Engineer: The target is the SKP1 component POZ domain-containing protein from Steinernema hermaphroditum.

Target sequence: MAFYLLETSDKQILKISPEALKMSAVLKATLNFYEQMGDSNENRTLKLLEVDSRTATKIVEYCEKFHEKKAVQSYHDLPKEELAFFTMDFGDLVQFANAVNYLAIDKAFKHVCKYINYTYVRYKTTEEIRRTFFQ

Starting nanobody: EVQLVESGGGLVQAGESLRLSCAASGSSPKFYMWGWYRQPPGKQREGVAAIFGSEYTIYAESVKGRFAISKANAKNTVYLQMNSLRPEDTAVYYCKVDKSNGGYWGQGTQVTVSS

Modelled complex:
């Protein structure tokens, strides 16, 4: 009632509020289909077949924190809170981006893409960009 | 605007098979979900099988092992293979697709299974 359960690919259980869950078009459609099957309400646990607990934790954190927030408008307008959220290893950032794309969390995908551009591309020389992405 | 056309329904005897098809037309290139629903006589429409993204499938317990959903992206078409049909599978079968801003339904195709 106050939350749904997500089972990650590495079998961990995370809680997510209904409002945060609805940021994912995939998970929202899954819930809707379960409700229309007429089966019992065991369908409160949704499986994340391709998302491990490390990545899923960041995704839940994003969705709980930002589901009411306005889309990012400009790179220089990123609040420190949003910048701090995305401060992580580049590999983890890529995993986050892939997973939110997979789960069709469009707001998160656009947000992480703008952060990547702001942090790793904007105002960089060709050589700096090559070093970051093509080592 | 998306239009869905179901085909492949009909009258069969228990134990036989049918294959339903649903072709999508219109300008919308991507769907999050392709689904089959059915409405048995005198009952509410219920979900039967769905495919999410490329390969994630969900089946109602009553059809697991007998029905298989698949899609052909190049043809913008989803299929429902229905094997070992039972009289309780008698229903109007509907195709549905979901996008970010809503869902679209087909007109339905009748499947009748006699004992």
């Amino acid at each position: 009632m106050a939350f749904y359960l997500l089972e990650t690919s590495d079998k961990q259980i995370l809680k997510i509020s209904p409002e945060a869950l609805k940021m994912s078009a995939v998970l929202k459609a899954t819930l809707n289909f379960y409700e229309q099957m007429g089966d019992s309400n065991e369908n409160r646990t949704l499986k994340l077949l391709e998302v491990d607990s490390r990545t899923a934790t960041k995704i839940v954190e994003y969705c709980e924190k930002f589901h009411e927030k306005k889309a990012v408008q400009s790179y220089h307008d990123l609040p420190k809170e949003e910048l701090a959220f995305f401060t992580m290893d580049f590999g983890d950032l890529v995993q986050f981006a892939n997973a939110v794309n997979y789960l069709a969390i469009d707001k998160a995908f656009k947000h992480v893409c703008k952060y990547i551009n702001y942090t790793y591309v904007r105002y960089k020389t060709t050589e700096e960009i090559r070093r970051t992405f093509f080592q | 605007e998306v239009q869905l056309v179901e085909s492949g329904g009909g009258l069969v005897q228990a134990g036989e098979s049918l294959r339903l098809s649903c072709a999508a037309s219109g300008s919308s290139p991507k769907f999050y979900m392709w689904g089959w629903y059915r409405q048995p006589p005198g009952k509410q429409r219920e979900g039967v099988a769905a495919i999410f993204g490329s390969e994630y499938t969900i089946y109602a317990e009553s059809v697991k092992g007998r029905f298989a959903i698949s899609k052909a992206n190049a043809k913008n078409t989803v299929y429902l293979q229905m094997n070992s049909l039972r009289p309780e599978d008698t229903a109007v079968y509907y195709c549905k697709v979901d996008k970010s801003n809503g869902g679209y339904w087909g007109q339905g195709t009748q499947v009748t299974v006699s004992s």

Analyst: Every structure and binding outcome here is a prediction, with no experimental measurement behind it.

Engineer: Numbering sequentially along each chain, the first step is I58L in the binder's CDR2. The isoleucine rests against target F33, Y34 and M37. What does leucine do?

Analyst: Predicted affinity decreases, so the starting design remains the current lead. The variant cannot be placed reliably, leaving no contacts to compare. Both residues are hydrophobic and equal in size, so the position of the branch may matter in this background.

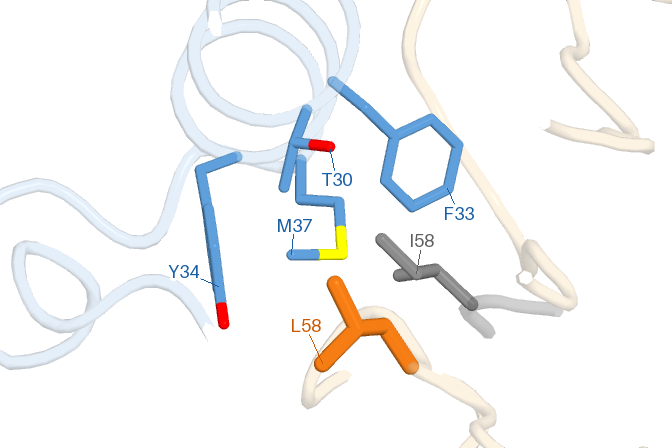
Binder swap I58L is shown with the old side chain gray, the new one orange, and target T30, F33, Y34 and M37 blue. The close-ups each come from a single predicted structure, whose polar contacts are dashed; the description keeps to bonds found in a majority of the models.

Engineer: What about M33I in CDR1? That methionine only grazes target A29 and F33.

Analyst: It is a far poorer predicted binder, and the swap is dropped. No dependable binding arrangement emerges. Isoleucine branches next to the backbone and may fit badly where flexible methionine is accommodated.

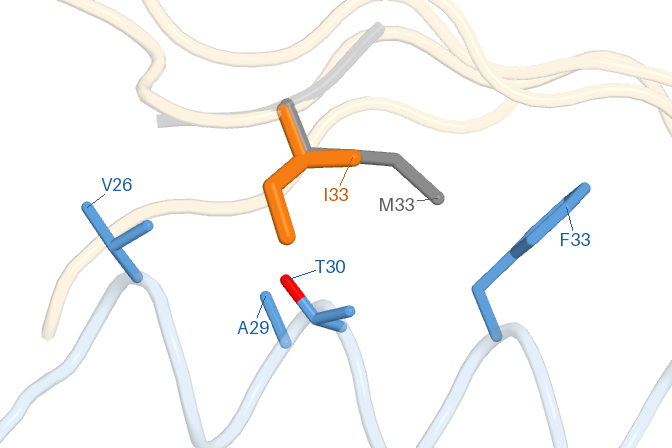
M33I is overlaid on the earlier design's pose, beside target V26, A29, T30 and F33.

Engineer: Binder Y56, in CDR2, lies against target L49. How does Y56L fare?

Analyst: Predicted binding is essentially unchanged, so tyrosine stays. Leucine still meets L49, and binder S54 gains contact with target Y102. The aromatic ring appears dispensable.

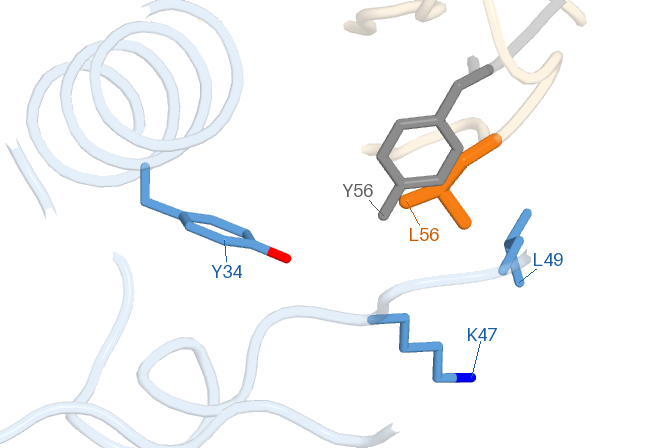
Y56L is shown with target Y34, K47 and L49.

Engineer: And I58W, replacing the isoleucine that sits on target F33, Y34 and M37?

Analyst: That is expected to reduce affinity sharply, and it is not kept. The pose is uncertain, but the bulky indole is plausibly too large for this spot on the target helix.

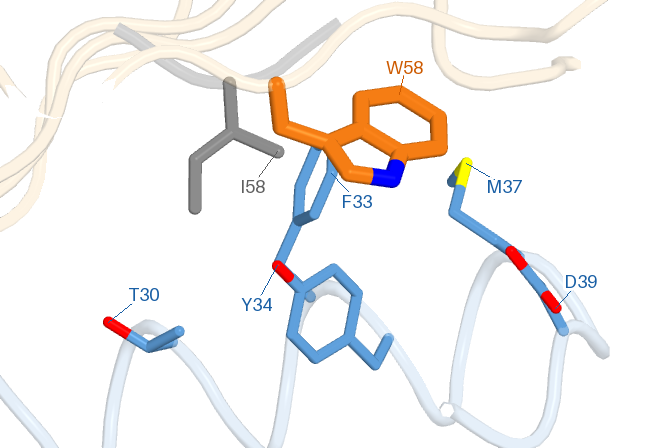
I58W appears among target T30, F33, Y34, M37 and D39.

Engineer: Back at the binder tyrosine that touches target L49, what does Y56Q give?

Analyst: Predicted affinity increases, making this the current lead. Glutamine keeps the L49 contact. Binder M33 now settles against target A29, and binder S54 both packs against and hydrogen-bonds to target Y102. A slimmer, neutral polar side chain may let the loops seat better, although leucine also brought S54 to Y102 without a benefit.

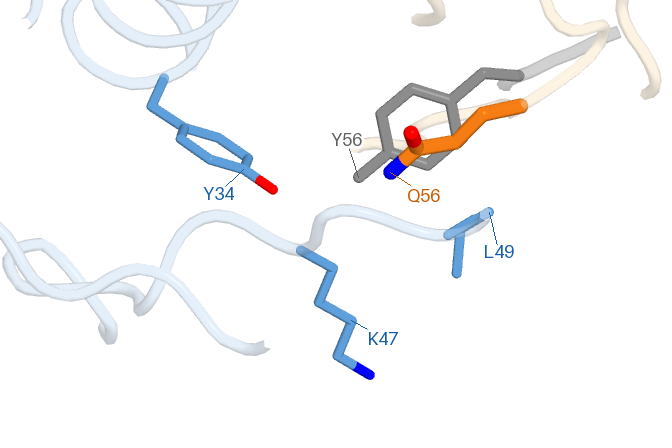
Y56Q is drawn beside target Y34, K47 and L49.

Engineer: The next step combines M33L, Q56E and I58L. On the target, the methionine touches A29 and F33, the glutamine L49, and the isoleucine F33, Y34 and M37.

Analyst: Together they are predicted to be deleterious, and none is retained. Binder L33 keeps only A29, E56 still meets L49, and L58 loses M37. Thinner packing or the new negative charge could be responsible, but this step cannot separate them.

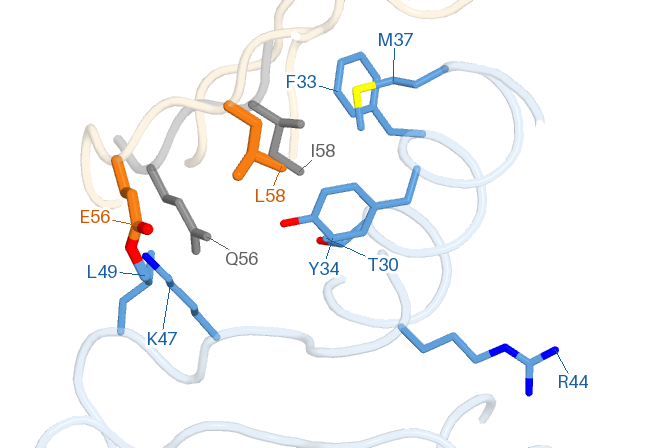
I58L and Q56E are shown with target residues including F33, Y34, M37 and L49.

Engineer: Binder Y59 in CDR2 just brushes target M37. What happens with Y59H?

Analyst: The swap is predicted to be neutral, and the current lead stands. Histidine makes the same glancing contact, which suggests that this position contributes little.

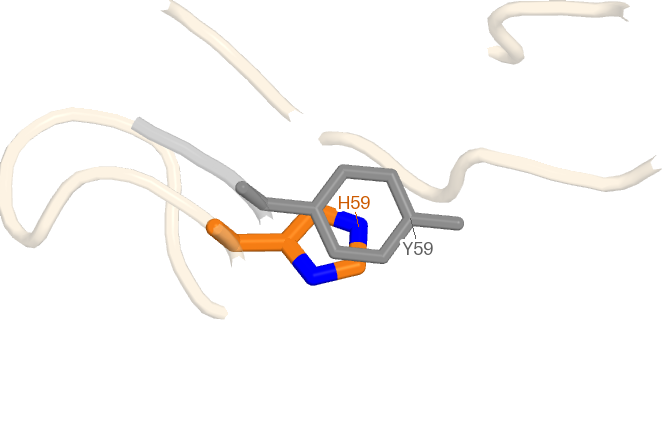
Y59H is shown with no target residue near enough to draw.

Engineer: In CDR3, D98 sits against target A29. How about D98I?

Analyst: Predicted binding is reduced, so aspartate stays. Isoleucine also touches A29, so the contacts don't explain the drop. The position may prefer a polar or acidic side chain.

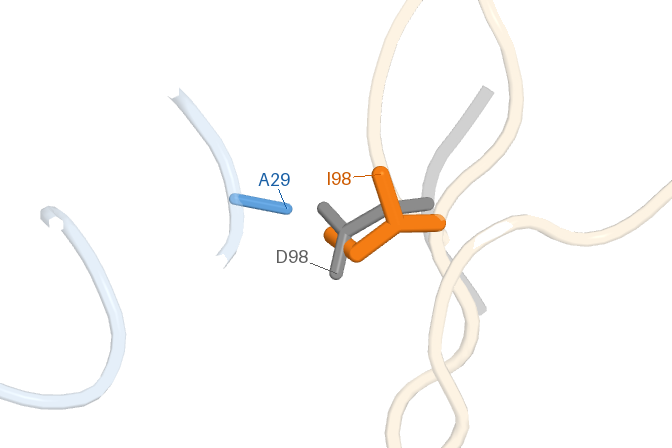
D98I is drawn next to target A29.

Engineer: Now F52H, I58R and Y59F together, all in CDR2. The phenylalanine covers target V26 and T30, the isoleucine meets F33, Y34 and M37, and the tyrosine skims M37.

Analyst: The result is a poorer predicted binder and is set aside. It has no trustworthy pose. Putting polar histidine and charged arginine against a largely hydrophobic surface could be costly, though no single swap can be blamed.

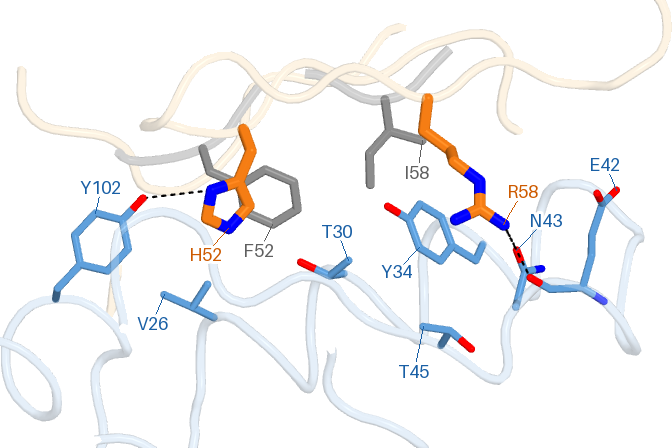
I58R and F52H appear with target residues including V26, T30, Y34 and Y102.

Engineer: What does S54W do in CDR2? The serine touches target Y102 and hydrogen-bonds to it.

Analyst: Predicted affinity stays about level, and serine is retained. Tryptophan spreads over target V26, L49, Y102 and L103, but the hydrogen bond disappears, as does binder D98's contact with target A29. The gains and losses may cancel.

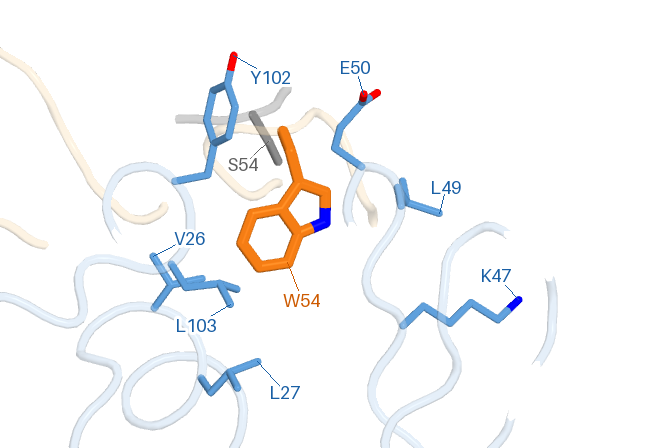
S54W is shown with target residues including V26, L49, Y102 and L103.

Engineer: Then come A50N, S54G and D98Y. Binder A50, in CDR2, lies against target F33, S54 bonds to target Y102, and D98 meets target A29.

Analyst: Predicted affinity falls steeply, so the current lead is unchanged. With no reliable placement, the cause is open. Asparagine might crowd F33, glycine removes the hydroxyl and may loosen the loop, and tyrosine replaces a small acid with a large ring.

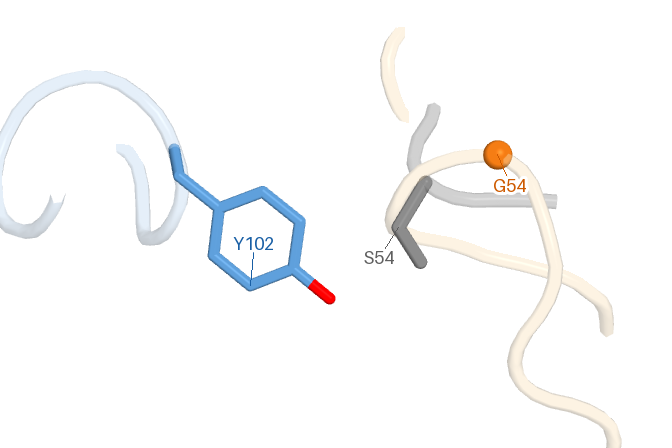
S54G is drawn beside target Y102.

Engineer: What about M33L alone, where the methionine contacts target A29 and F33?

Analyst: Predicted binding is about the same, and methionine stays. Leucine holds A29 and loses F33, which this background seems to tolerate. The earlier decline with M33L, Q56E and I58L therefore probably involved one or both of the other swaps.

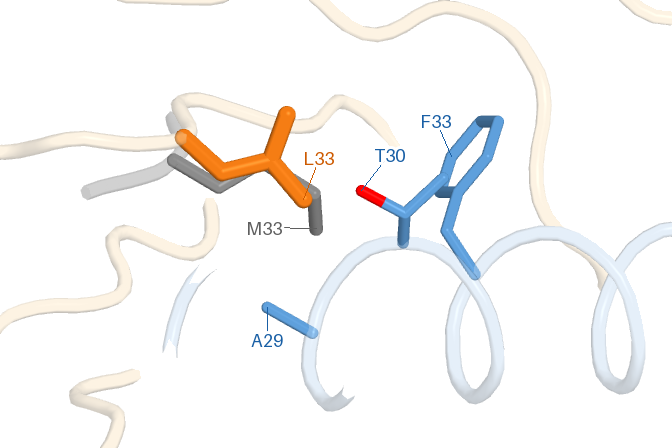
M33L appears with target A29, T30 and F33.

Engineer: This step joins Y32A in CDR1 with S54T and D98E. The tyrosine touches target A25, V26 and A104, the serine bonds to Y102, and the aspartate meets A29.

Analyst: The combination is expected to enhance affinity, and all three swaps enter the current lead. Binder A32 keeps A25 and V26 but gives up A104. T54 packs against V26 and Y102 without the hydrogen bond, and E98 retains A29, which binder F52 now reaches too. Removing a large ring while adding threonine's methyl group may allow a closer fit, but the credit belongs to the set.

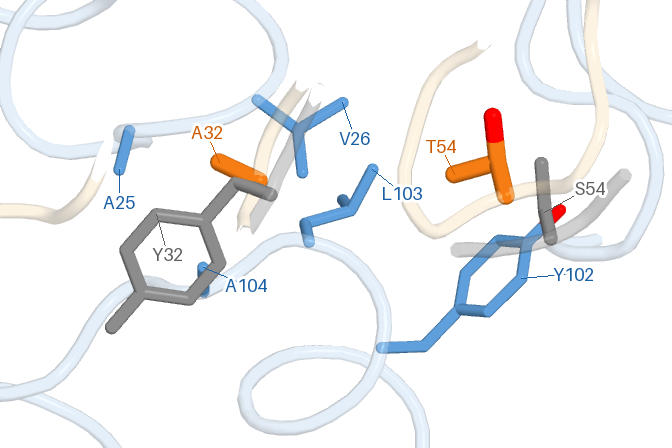
Y32A and S54T are shown with target A25, V26, Y102, L103 and A104.

Engineer: Binder Q56 still leans on target L49. How does Q56D compare?

Analyst: It is predicted to be deleterious, so glutamine remains. Aspartate scarcely reaches L49. A shorter, charged side chain is probably a poor partner for that hydrophobic residue.

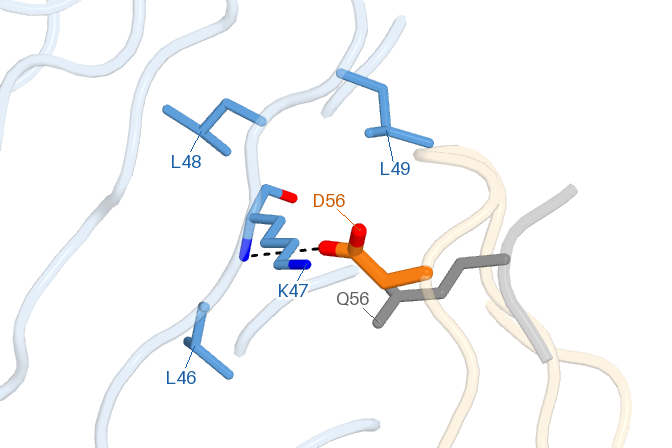
Q56D is drawn with target L46, K47, L48 and L49.

Engineer: And M33L on the current lead, with the methionine again against target A29 and F33?

Analyst: This time predicted binding is greatly reduced, and the swap is rejected. Leucine keeps only A29, as before, but now binder F52 also loses its own A29 contact. The three recently adopted swaps may have created a fit that depends more on methionine's reach.

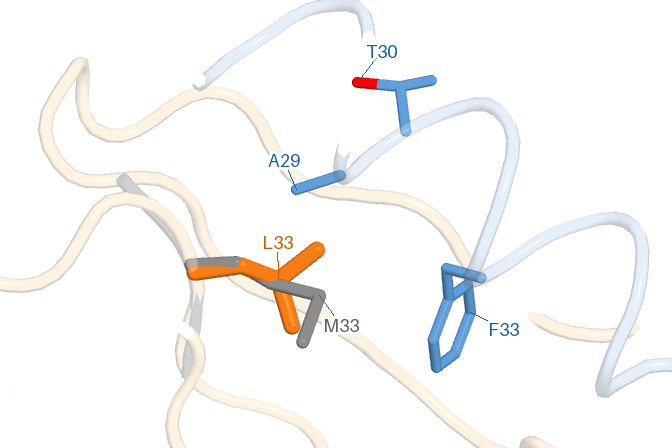
M33L is shown beside target A29, T30 and F33.

Engineer: Binder F52 rests on target A29 and T30. What follows from F52L?

Analyst: It is a better predicted binder and becomes the current lead. Leucine makes only faint contact with target V26 and T30, so the contacts don't account for the gain. The smaller hydrophobic side chain might relieve crowding.

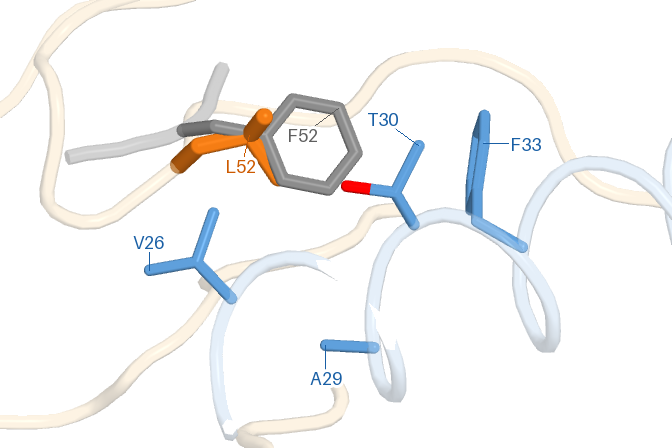
F52L appears with target V26, A29, T30 and F33.

Engineer: How does I58L behave in this background? The isoleucine still touches target F33, Y34 and M37.

Analyst: Here it is predicted to be neutral, and isoleucine is kept. Leucine retains F33 and Y34 but loses M37. The same swap hurt the starting design, so its cost apparently depends on the surrounding residues.

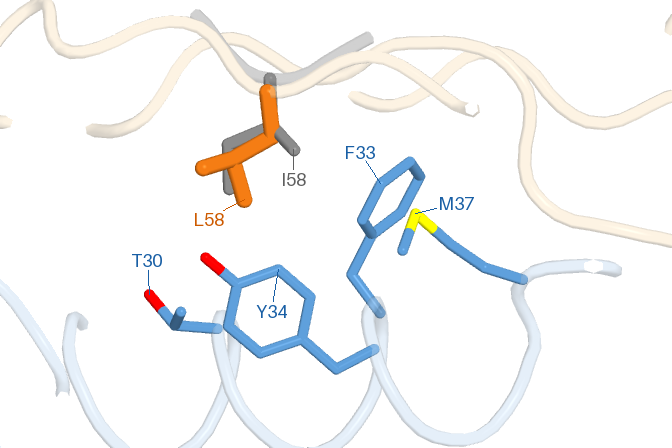
I58L is drawn with target T30, F33, Y34 and M37.

Engineer: Which design is best overall?

Analyst: The one carrying Y32A, F52L, S54T, Y56Q and D98E. Its predicted binding is greatly improved over the start, with moderate confidence in the modelled interface.

Final nanobody: EVQLVESGGGLVQAGESLRLSCAASGSSPKFAMWGWYRQPPGKQREGVAAILGTEQTIYAESVKGRFAISKANAKNTVYLQMNSLRPEDTAVYYCKVEKSNGGYWGQGTQVTVSS

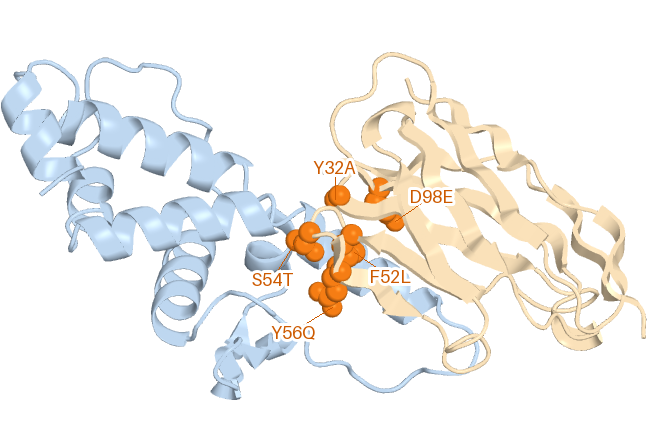
The final complex shows the target in pale blue and the binder in pale orange, with side chains that differ from the start as orange spheres.

Engineer: So what does this target want from a binder?

Analyst: The predictions favor modestly sized side chains along its helical surface from A25 to Q36. Target F33 is central, surrounded by binder M33, Y37, A50 and I58, with I58 also covering target Y34 and M37. The framework contributes as well: binder G47 forms a backbone-to-backbone hydrogen bond with target Q36, and binder E46 meets target G38.

On the binder, they favor flexible methionine at 33, leucine at 52, and isoleucine at 58, where leucine is tolerated in the final background. Glutamine is the best option tried at 56, facing target L49. Alanine at 32, threonine at 54 and glutamate at 98 are favored as a set, covering target A25, V26, A29 and Y102.

They argue against tryptophan at 58, isoleucine at 33 or 98, aspartate at 56, and leucine at 33 once that set is present. Polar replacements at 50, 52 and 58 are suspect, though they appeared only in combinations. More contacts do not necessarily raise predicted affinity, and a swap that is neutral in one background needs checking again when its neighbors change.